# A minibinder against a pyruvate kinase C-terminal domain

The starting design was a 91-residue minibinder that met its target with three helices and a long loop. The target was a pyruvate kinase C-terminal domain-containing protein from a Candidatus Bathyarchaeota archaeon.

Target sequence: MVEISKILYFDTLGLQNTENVVAAVKERIMKGDIEHVIVCSIAGRTALSIADAIKDFNVHICCVSGTASWQIHGYEWPLMRGKLRERLERLKVDIIERTPSTLSGDTIDYGLARYGWIPASWIVAETLELVDGYGLKTAVEGVLVATDSEIVPPYVKAISVAGTGSGANTAIVAKSTYSACMFSRDPDRRFQILEILAMPKYKKWHEAIDAGEFHIEETK

Starting binder: SRELRRLRRRIKREAEEGEMSPARILFYVDRILHERYGIRPPFGSSDQEAEVVSAEGVRRYIEFLLEEYRDDEEVRELLELLKEILERLER

Co-folded model of the target and the binder:
């Protein structure tokens, strides 16, 4: 038996892609086998768009944002605030902002890089970017973070949504697991990407900027 | 290195053209570290709001990095260039 489905391809990065990703997620949850939607949404905009669109489905929604360590990198934490945060809370979206990612550049390995250390996790992240872009790496991180935080149970189907800089451009269906089980010998515990729903043209987080085809929006 | 020299030229060009902002400077900091050491940005630079990055925050980060990488002259020179550009943006 063969199943035929569609993948969204995006020519550019940006906020304009989000509505198409939202529609793809909504269509996918209509199959009825998804109980958890994970949205990697630093400030909450994408998470709100998803939550508004699917609030009438009986589906758990959580949002993965950055941790307090982002302050070293010039950000002000919490990264999700104001009316976006209040609306997400009213929609009962679980906000995950205190669980670090094991695929992040922002780990104990950050300080070791000047000695020539390159952790396997960064190689994994670089590789995932070659498949479905920076959003894929981030969507995978979101699954691991949501599982490690005990917000999404392990070993279940979940949708994970992410993007590159601004706007959603990536959505996957994955089998959730703990970070420690990502490469488990046990196929019932191992992380798996089951489906890819959306894919941007630009793969690495810096390619669009290097090519001059997309400018990251100025911060205030 | 050859790629770092290309980045230096791009940084100078964008500054002369008035295209720099604190967020743009932060991008170049991340790009320099990635090129030199393979360092990746924090968890996700996806779906950011503009108000979470400030000139003061970026300055503190650059100053932190100047100390952490004090023995890498090529990186320090680029970070000093970015710091000068940031200071001009603040008047």
């Amino acid at each position: 038996m063969v199943e035929i489905s569609k993948i969204l391809y995006f020519d550019t990065l940006g906020l304009q892609n989000t509505e198409n990703v939202v529609a793809a997620v909504k269509e996918r949850i209509m199959k009825g086998d998804i109980e958890h939607v994970i949205v990697c949404s630093i400030a909450g905009r994408t998470a709100l768009s998803i939550a508004d669109a699917i609030k009438d489905f009986n589906v758990h929604i959580c949002c993965v944002s950055g941790t307090a360590s982002w302050q070293i990198h010039g950000y002000e934490w919490p990264l999700m605030r104001g009316k976006l945060r209040e609306r997400l809370e009213r929609l009962k979206v679980d906000i995950i902002e205190r669980t670090p990612s094991t695929l992040s550049g922002d780990t104990i390995d950050y300080g070791l890089a000047r000695y020539g250390w390159i952790p396997a996790s960064w190689i994994v992240a670089e590789t995932l970017e070659l498949v479905d872009g920076y959003g894929l790496k981030t969507a995978v991180e979101g699954v691991l973070v949501a599982t490690d935080s005990e917000i999404v149970p392990p070993y279940v189907k979940a949708i994970s949504v992410a993007g590159t800089g601004s706007g959603a451009n990536t959505a996957i269906v994955a089998k959730s697991t703990y970070s420690a089980c990502m490469f488990s010998r046990d196929p019932d515990r191992r992380f798996q990407i089951l489906e890819i729903l959306a894919m941007p043209k630009y793969k690495k987080w810096h390619e669009a900027i290097d090519a001059g085809e997309f400018h990251i929006e100025e911060t205030k | 290195s050859r790629e770092l020299r290309r980045l230096r030229r791009r940084i100078k060009r964008e500054a002369e053209e008035g295209e720099m902002s604190p967020a743009r400077i932060l991008f170049y900091v991340d790009r320099i570290l990635h090129e030199r050491y393979g360092i990746r940005p924090p968890f996700g630079s996806s779906d950011q709001e503009a108000e979470v990055v400030s000139a003061e925050g970026v300055r503190r980060y650059i100053e932190f990095l100047l100390e952490e990488y004090r023995d890498d002259e090529e990186v320090r020179e680029l970070l000093e260039l970015l710091k000068e550009i940031l200071e001009r943006l603040e008047r």

Nothing here was measured: the structures were predicted, and every statement about binding was inferred from them.

Binder helix 2 lay against target W205, H206 and I209, with helix 1 reaching D210 nearby. The long loop ran past target W122 and E126 to the glycine-rich stretch around G165, and helix 3 rested on target I72 and H73. Each candidate changed several binder residues in the baseline, the best design so far, so individual contributions could only be inferred.

## The long loop and its neighboring helices

S21N/P42V/Q48E was predicted to be helpful and became the baseline. Binder N21 hydrogen-bonded to the backbone of target I216, where serine had only grazed the surface. V42 kept proline's contacts with target W70, H73 and D106 and added Y75, while E48 traded hydrogen bonds with target Y75 and G165 for one with S166.

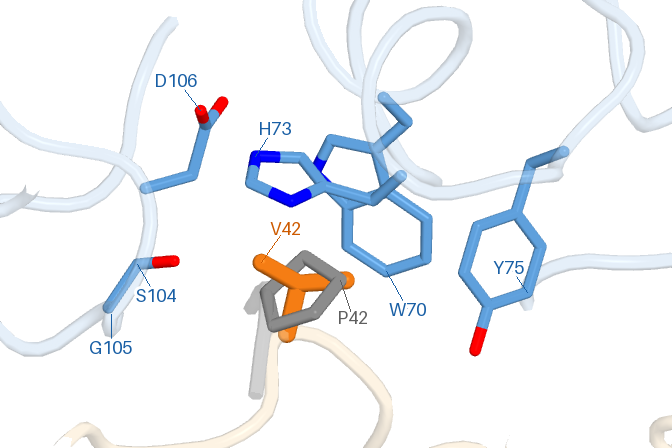
P42V beside target W70, H73, Y75 and D106, with the old side chain gray, the new one orange and target residues blue. Only one of the repeated predictions is pictured each time, with dashes for its possible hydrogen bonds; the description keeps to bonds found in a majority of the models.

With D30M/P41I, the modelled interface deteriorated sharply. Binder D30 and P41 had both leaned on target W205; M30 made little contact, and I41 turned to target H73 and Y110. Binder F27 also left W205, suggesting that this tryptophan organized several contacts.

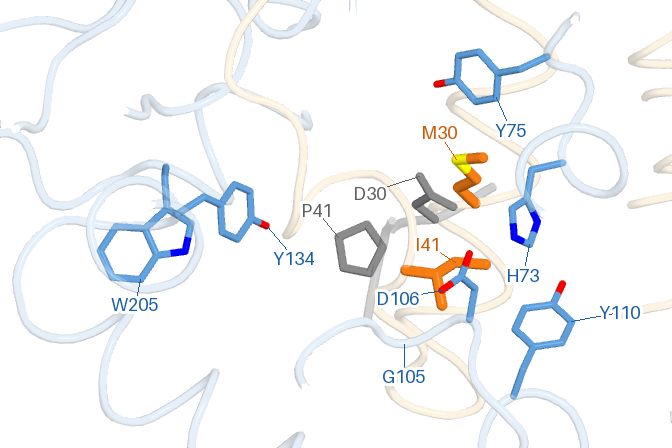
P41I and D30M with target H73, Y110, Y134 and W205.

R10H/V42I/A50F was computed to be unfavorable. In binder helix 1, the shorter, mostly neutral histidine gave up arginine's salt bridge to target D210 and hydrogen bond to the I209 backbone. I42 sat much as valine had, while F50 lost alanine's contacts with target E218 and T219.

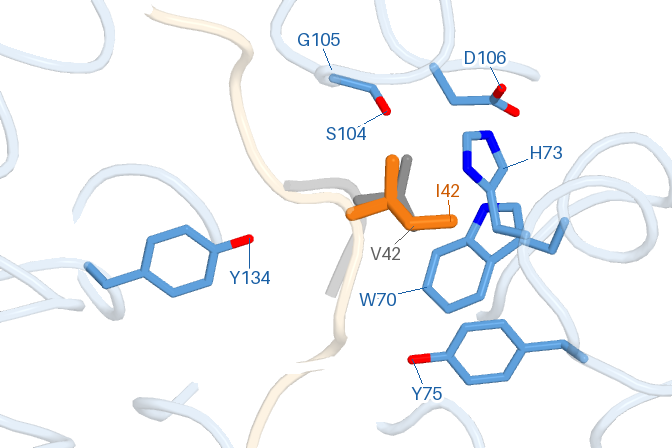
V42I among target W70, H73, Y75 and G105.

P41G/F43Y/E48F was expected to hurt badly. Binder F48 found a largely hydrophobic site by target W70, Y75 and I216 but surrendered the hydrogen bond to S166. Both G41 and Y43 left target W205, and glycine may have loosened a loop that proline had stiffened.

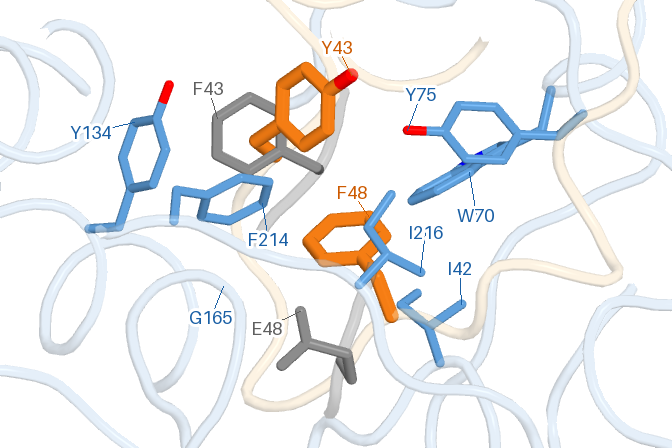
E48F and F43Y with target W70, Y75, Y134 and F214.

R10E/I39P/R40V was predicted to be very harmful, and the binder could no longer be placed reliably. The substitutions removed arginines that had paired with target D210, E126 and E129, plus an isoleucine nestled against target Y110, A113 and W122. Lost charge pairing was a plausible cause, though no contacts could confirm it.

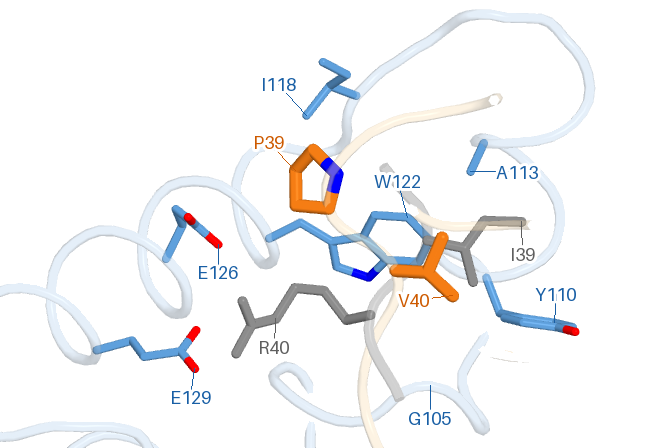
R40V and I39P with target Y110, W122, E126 and E129.

The modelled interface deteriorated with H34I/P41F. Isoleucine in binder helix 2 could not replace histidine's hydrogen bond to target E126, and it lost touch with W205. F41 also left that tryptophan, moving to target W70, H73 and D106.

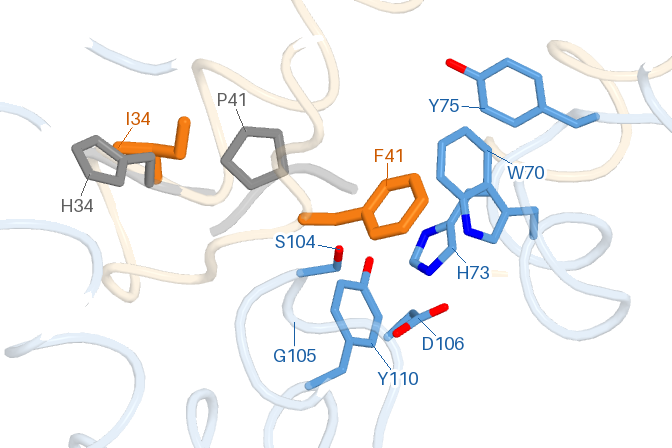
P41F and H34I with target W70, H73 and D106.

## Helix 3 and the loop leading to it

A50G/Y61F was computed to be favorable and was carried forward. In binder helix 3, F61 kept the ring's contacts with target I72, H73 and Y110 without tyrosine's hydrogen bonds, so the hydroxyl seemed dispensable. G50 made no steady contact, but its flexibility may have let the loop resettle: binder V42 gained a backbone hydrogen bond to target Y75.

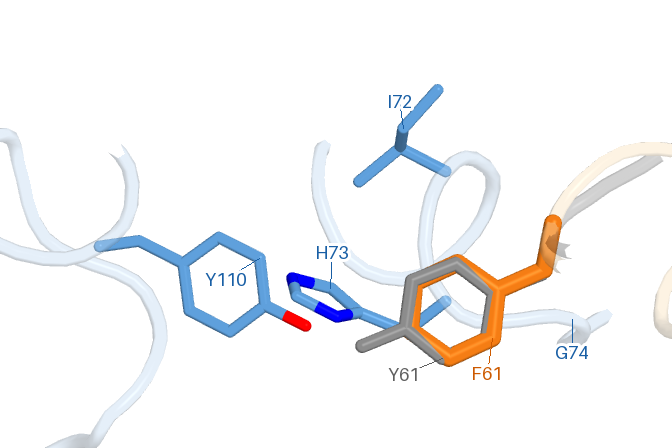
Y61F beside target I72, H73 and Y110.

E51R/S54V/F61G was expected to hurt considerably. Stripping binder position 61 to glycine left only a glancing contact with target I72 and probably weakened the helix. V54 could not make serine's hydrogen bond to target E76, and R51 drew away from target T219.

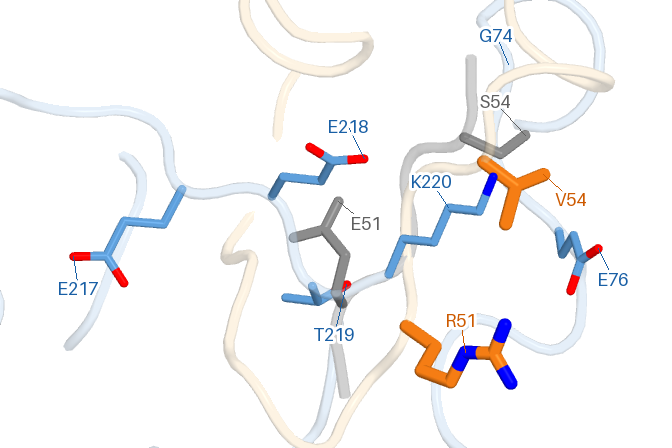
E51R and S54V near target E76, E218 and T219.

## The loop's middle and the helix faces

F27Y/P41M/S45Q was computed to be strongly unfavorable. Binder F27 had spanned target W205, H206, I209 and I216, but Y27 retained only I209. M41 left W205 too, and the longer Q45 reached target Y134 instead of lying near G165.

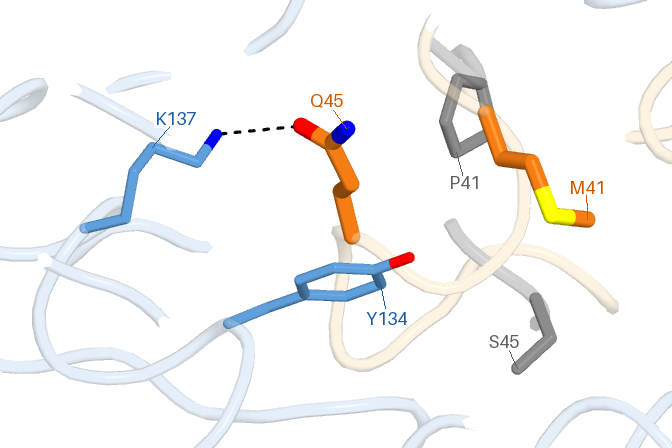
S45Q and P41M near target Y134 and K137, with the old binder laid onto the new pose.

S46L/E51V made the modelled interface deteriorate severely. Both new hydrophobic side chains found partners, binder L46 at target I42 and V51 at target A43 and Y75. However, the whole binder shifted and its R10 lost the salt bridge to target D210, so local gains apparently came at a cost elsewhere.

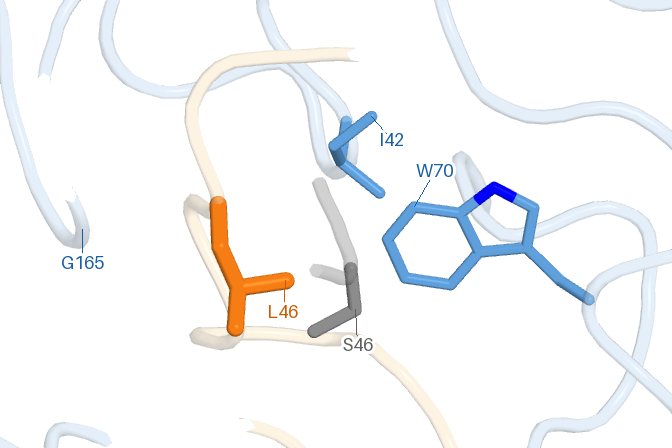
S46L near target I42, W70 and G165, with the old binder laid onto the new pose.

H34V/V53E/F61N was predicted to be highly harmful. Binder V34, like isoleucine earlier, lost target E126 and W205. N61 hydrogen-bonded to the target I72 backbone but no longer reached Y110, and E53 put a charge against target Y75 where valine had been.

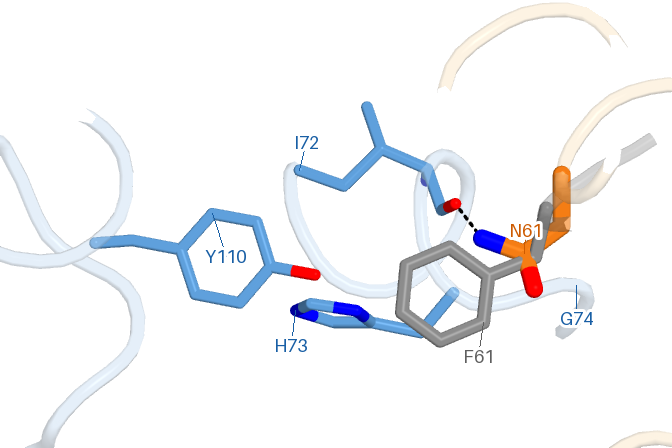
F61N beside target I72, H73 and Y110.

The modelled interface improved with L26N/H34Y/F61R, which became the baseline. Binder Y34 preserved the hydrogen bond to target E126 and lay against W205 and H206, supplying both a donor and a broad ring. N26 exchanged leucine's contact with target Y75 for a hydrogen bond to the H73 backbone. R61 lost target Y110 but still covered I72 and H73, probably helped by its long aliphatic stem.

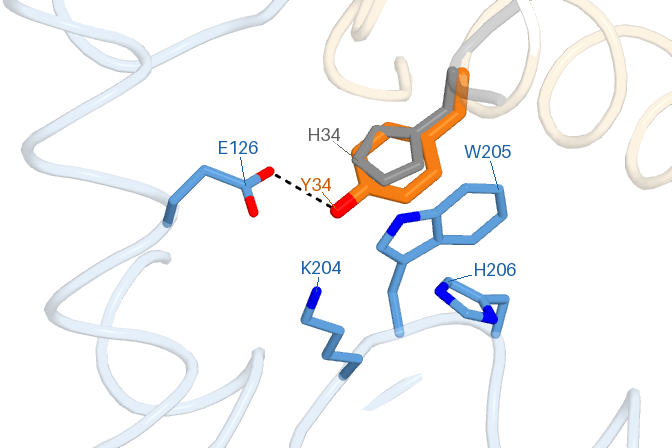
H34Y beside target E126, W205 and H206.

## Charged positions in the loop

D47P/E51V was expected to hurt. Binder D47 had hydrogen-bonded to target S41 and the backbone from I42 to T46, where a helix begins and free amide groups suit a carboxylate. Proline could not do this and moved toward target E217–T219. V51 gained hydrophobic contacts but forfeited glutamate's salt bridge to target R45.

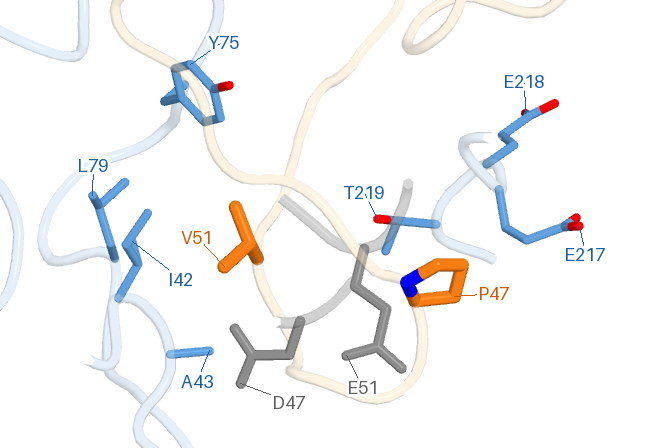
D47P and E51V with target I42, A43, Y75 and T219, with the old binder laid onto the new pose.

R40F/E51K/S54L was predicted to be harmful. Binder F40 touched a broad patch including target W122 and Y134, but lacked arginine's salt bridges to E126 and E129. K51 reversed the charge that had paired with target R45, L54 lost hydrogen bonds to target G74 and E76, and the binder shifted.

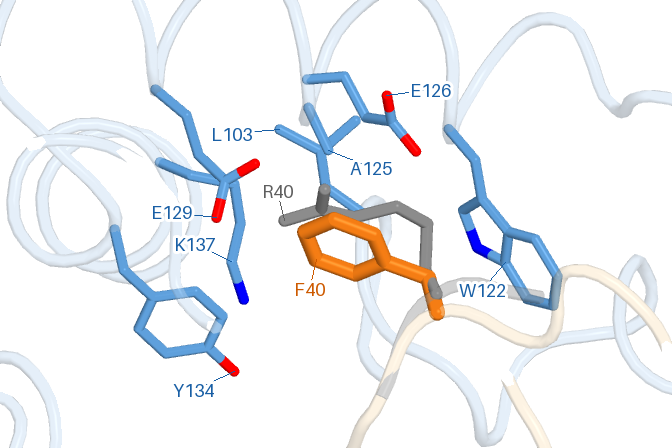
R40F among target W122, E126, E129 and Y134.

## The aromatic face of helix 2 and its surroundings

F27Y/G57S was computed to be unfavorable. This time binder Y27 kept phenylalanine's contacts and added a hydrogen bond to target D210. In helix 3, S57 bonded to the target G74 backbone, while binder S54 lost its own bond there and R60 lost its salt bridge to target E76. The added side chain may have displaced them.

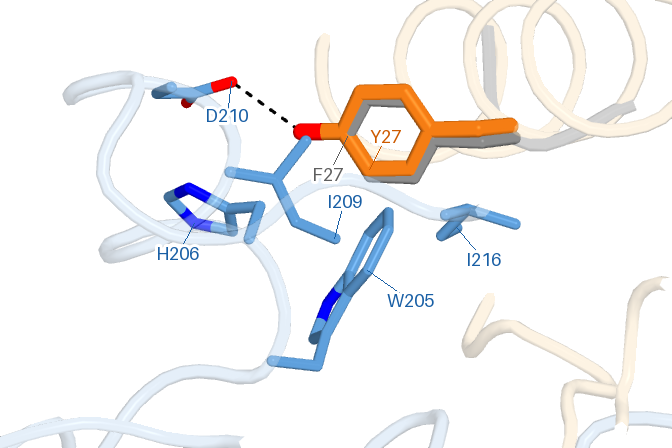
F27Y beside target W205, H206, I209 and D210.

F27Y/F43G was predicted to be harmless, but with no gain the baseline stayed. Binder Y27 again bonded to target D210, and G43 kept the backbone hydrogen bond to target Y134 despite losing the ring's contacts. Both looked tolerable, although opposing effects could have cancelled.

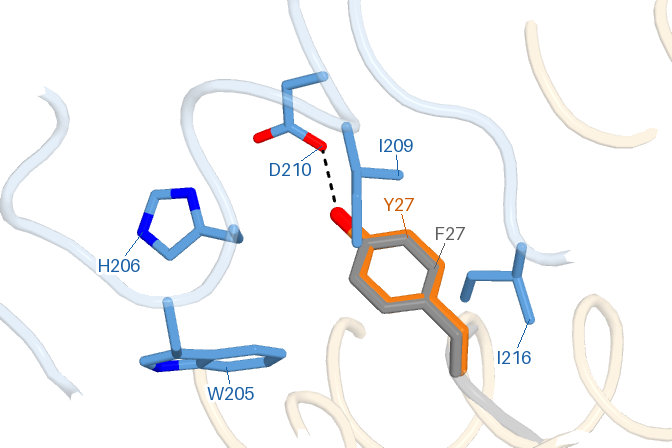
F27Y with target W205, I209, D210 and I216.

With R31H/Y34W/R61T, the modelled interface deteriorated. Binder H31 and W34 both stayed against target W205 and H206, but lost the salt bridge to D210 and the hydrogen bond to E126, respectively. T61 gained hydrogen bonds to the target's I72–G74 backbone, which apparently did not compensate.

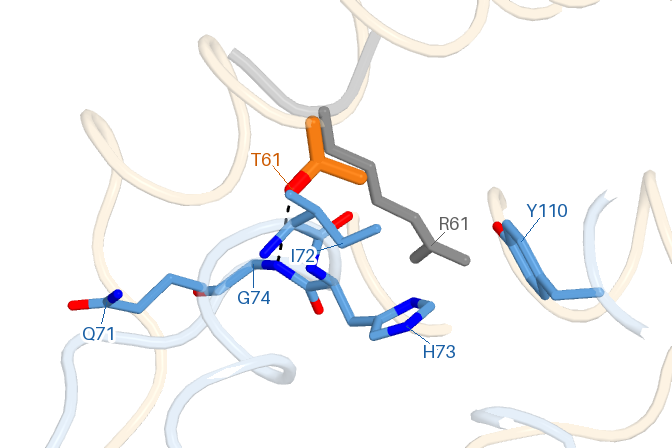
R61T beside target I72, H73 and G74.

## What this target wants from a binder

The best design came from the L26N/H34Y/F61R candidate and carried S21N/L26N/H34Y/P42V/Q48E/A50G/Y61R relative to the start. Its modelled interface was greatly improved and confidently predicted.

Final binder: SRELRRLRRRIKREAEEGEMNPARINFYVDRILYERYGIRPVFGSSDEEGEVVSAEGVRRRIEFLLEEYRDDEEVRELLELLKEILERLER

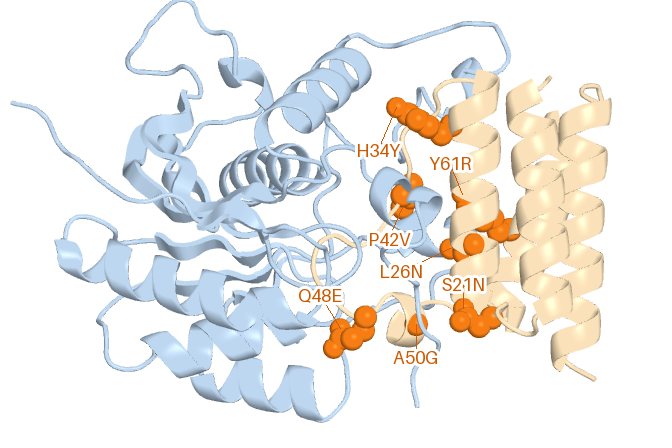
The final complex, with the target pale blue, the binder pale orange and side chains that differ from the start as orange spheres.

The predictions favored keeping target W205 and H206 covered, with an aromatic ring at binder position 27, proline at 41, and a residue at 34 that also hydrogen-bonded to target E126, such as tyrosine. They favored matched charges too: binder arginines 10 and 31 for target D210, arginine 40 for E126 and E129, and glutamate 51 for R45.

In the binder loop, the favored pattern was hydrophobic residues at 39 and 42, small polar ones at 45, 46 and 54, and aspartate at 47 against the target backbone. In helix 3, it was glycine at 57 and a large side chain at 61, phenylalanine or arginine, over target I72 and H73.

Since substitutions always came in groups, these preferences remained inferences. The predictions argued against replacing binder P41, shortening position 61, and trading salt bridges or hydrogen bonds for hydrophobic bulk in the loop or at position 34, even where the new side chain touched more of the target.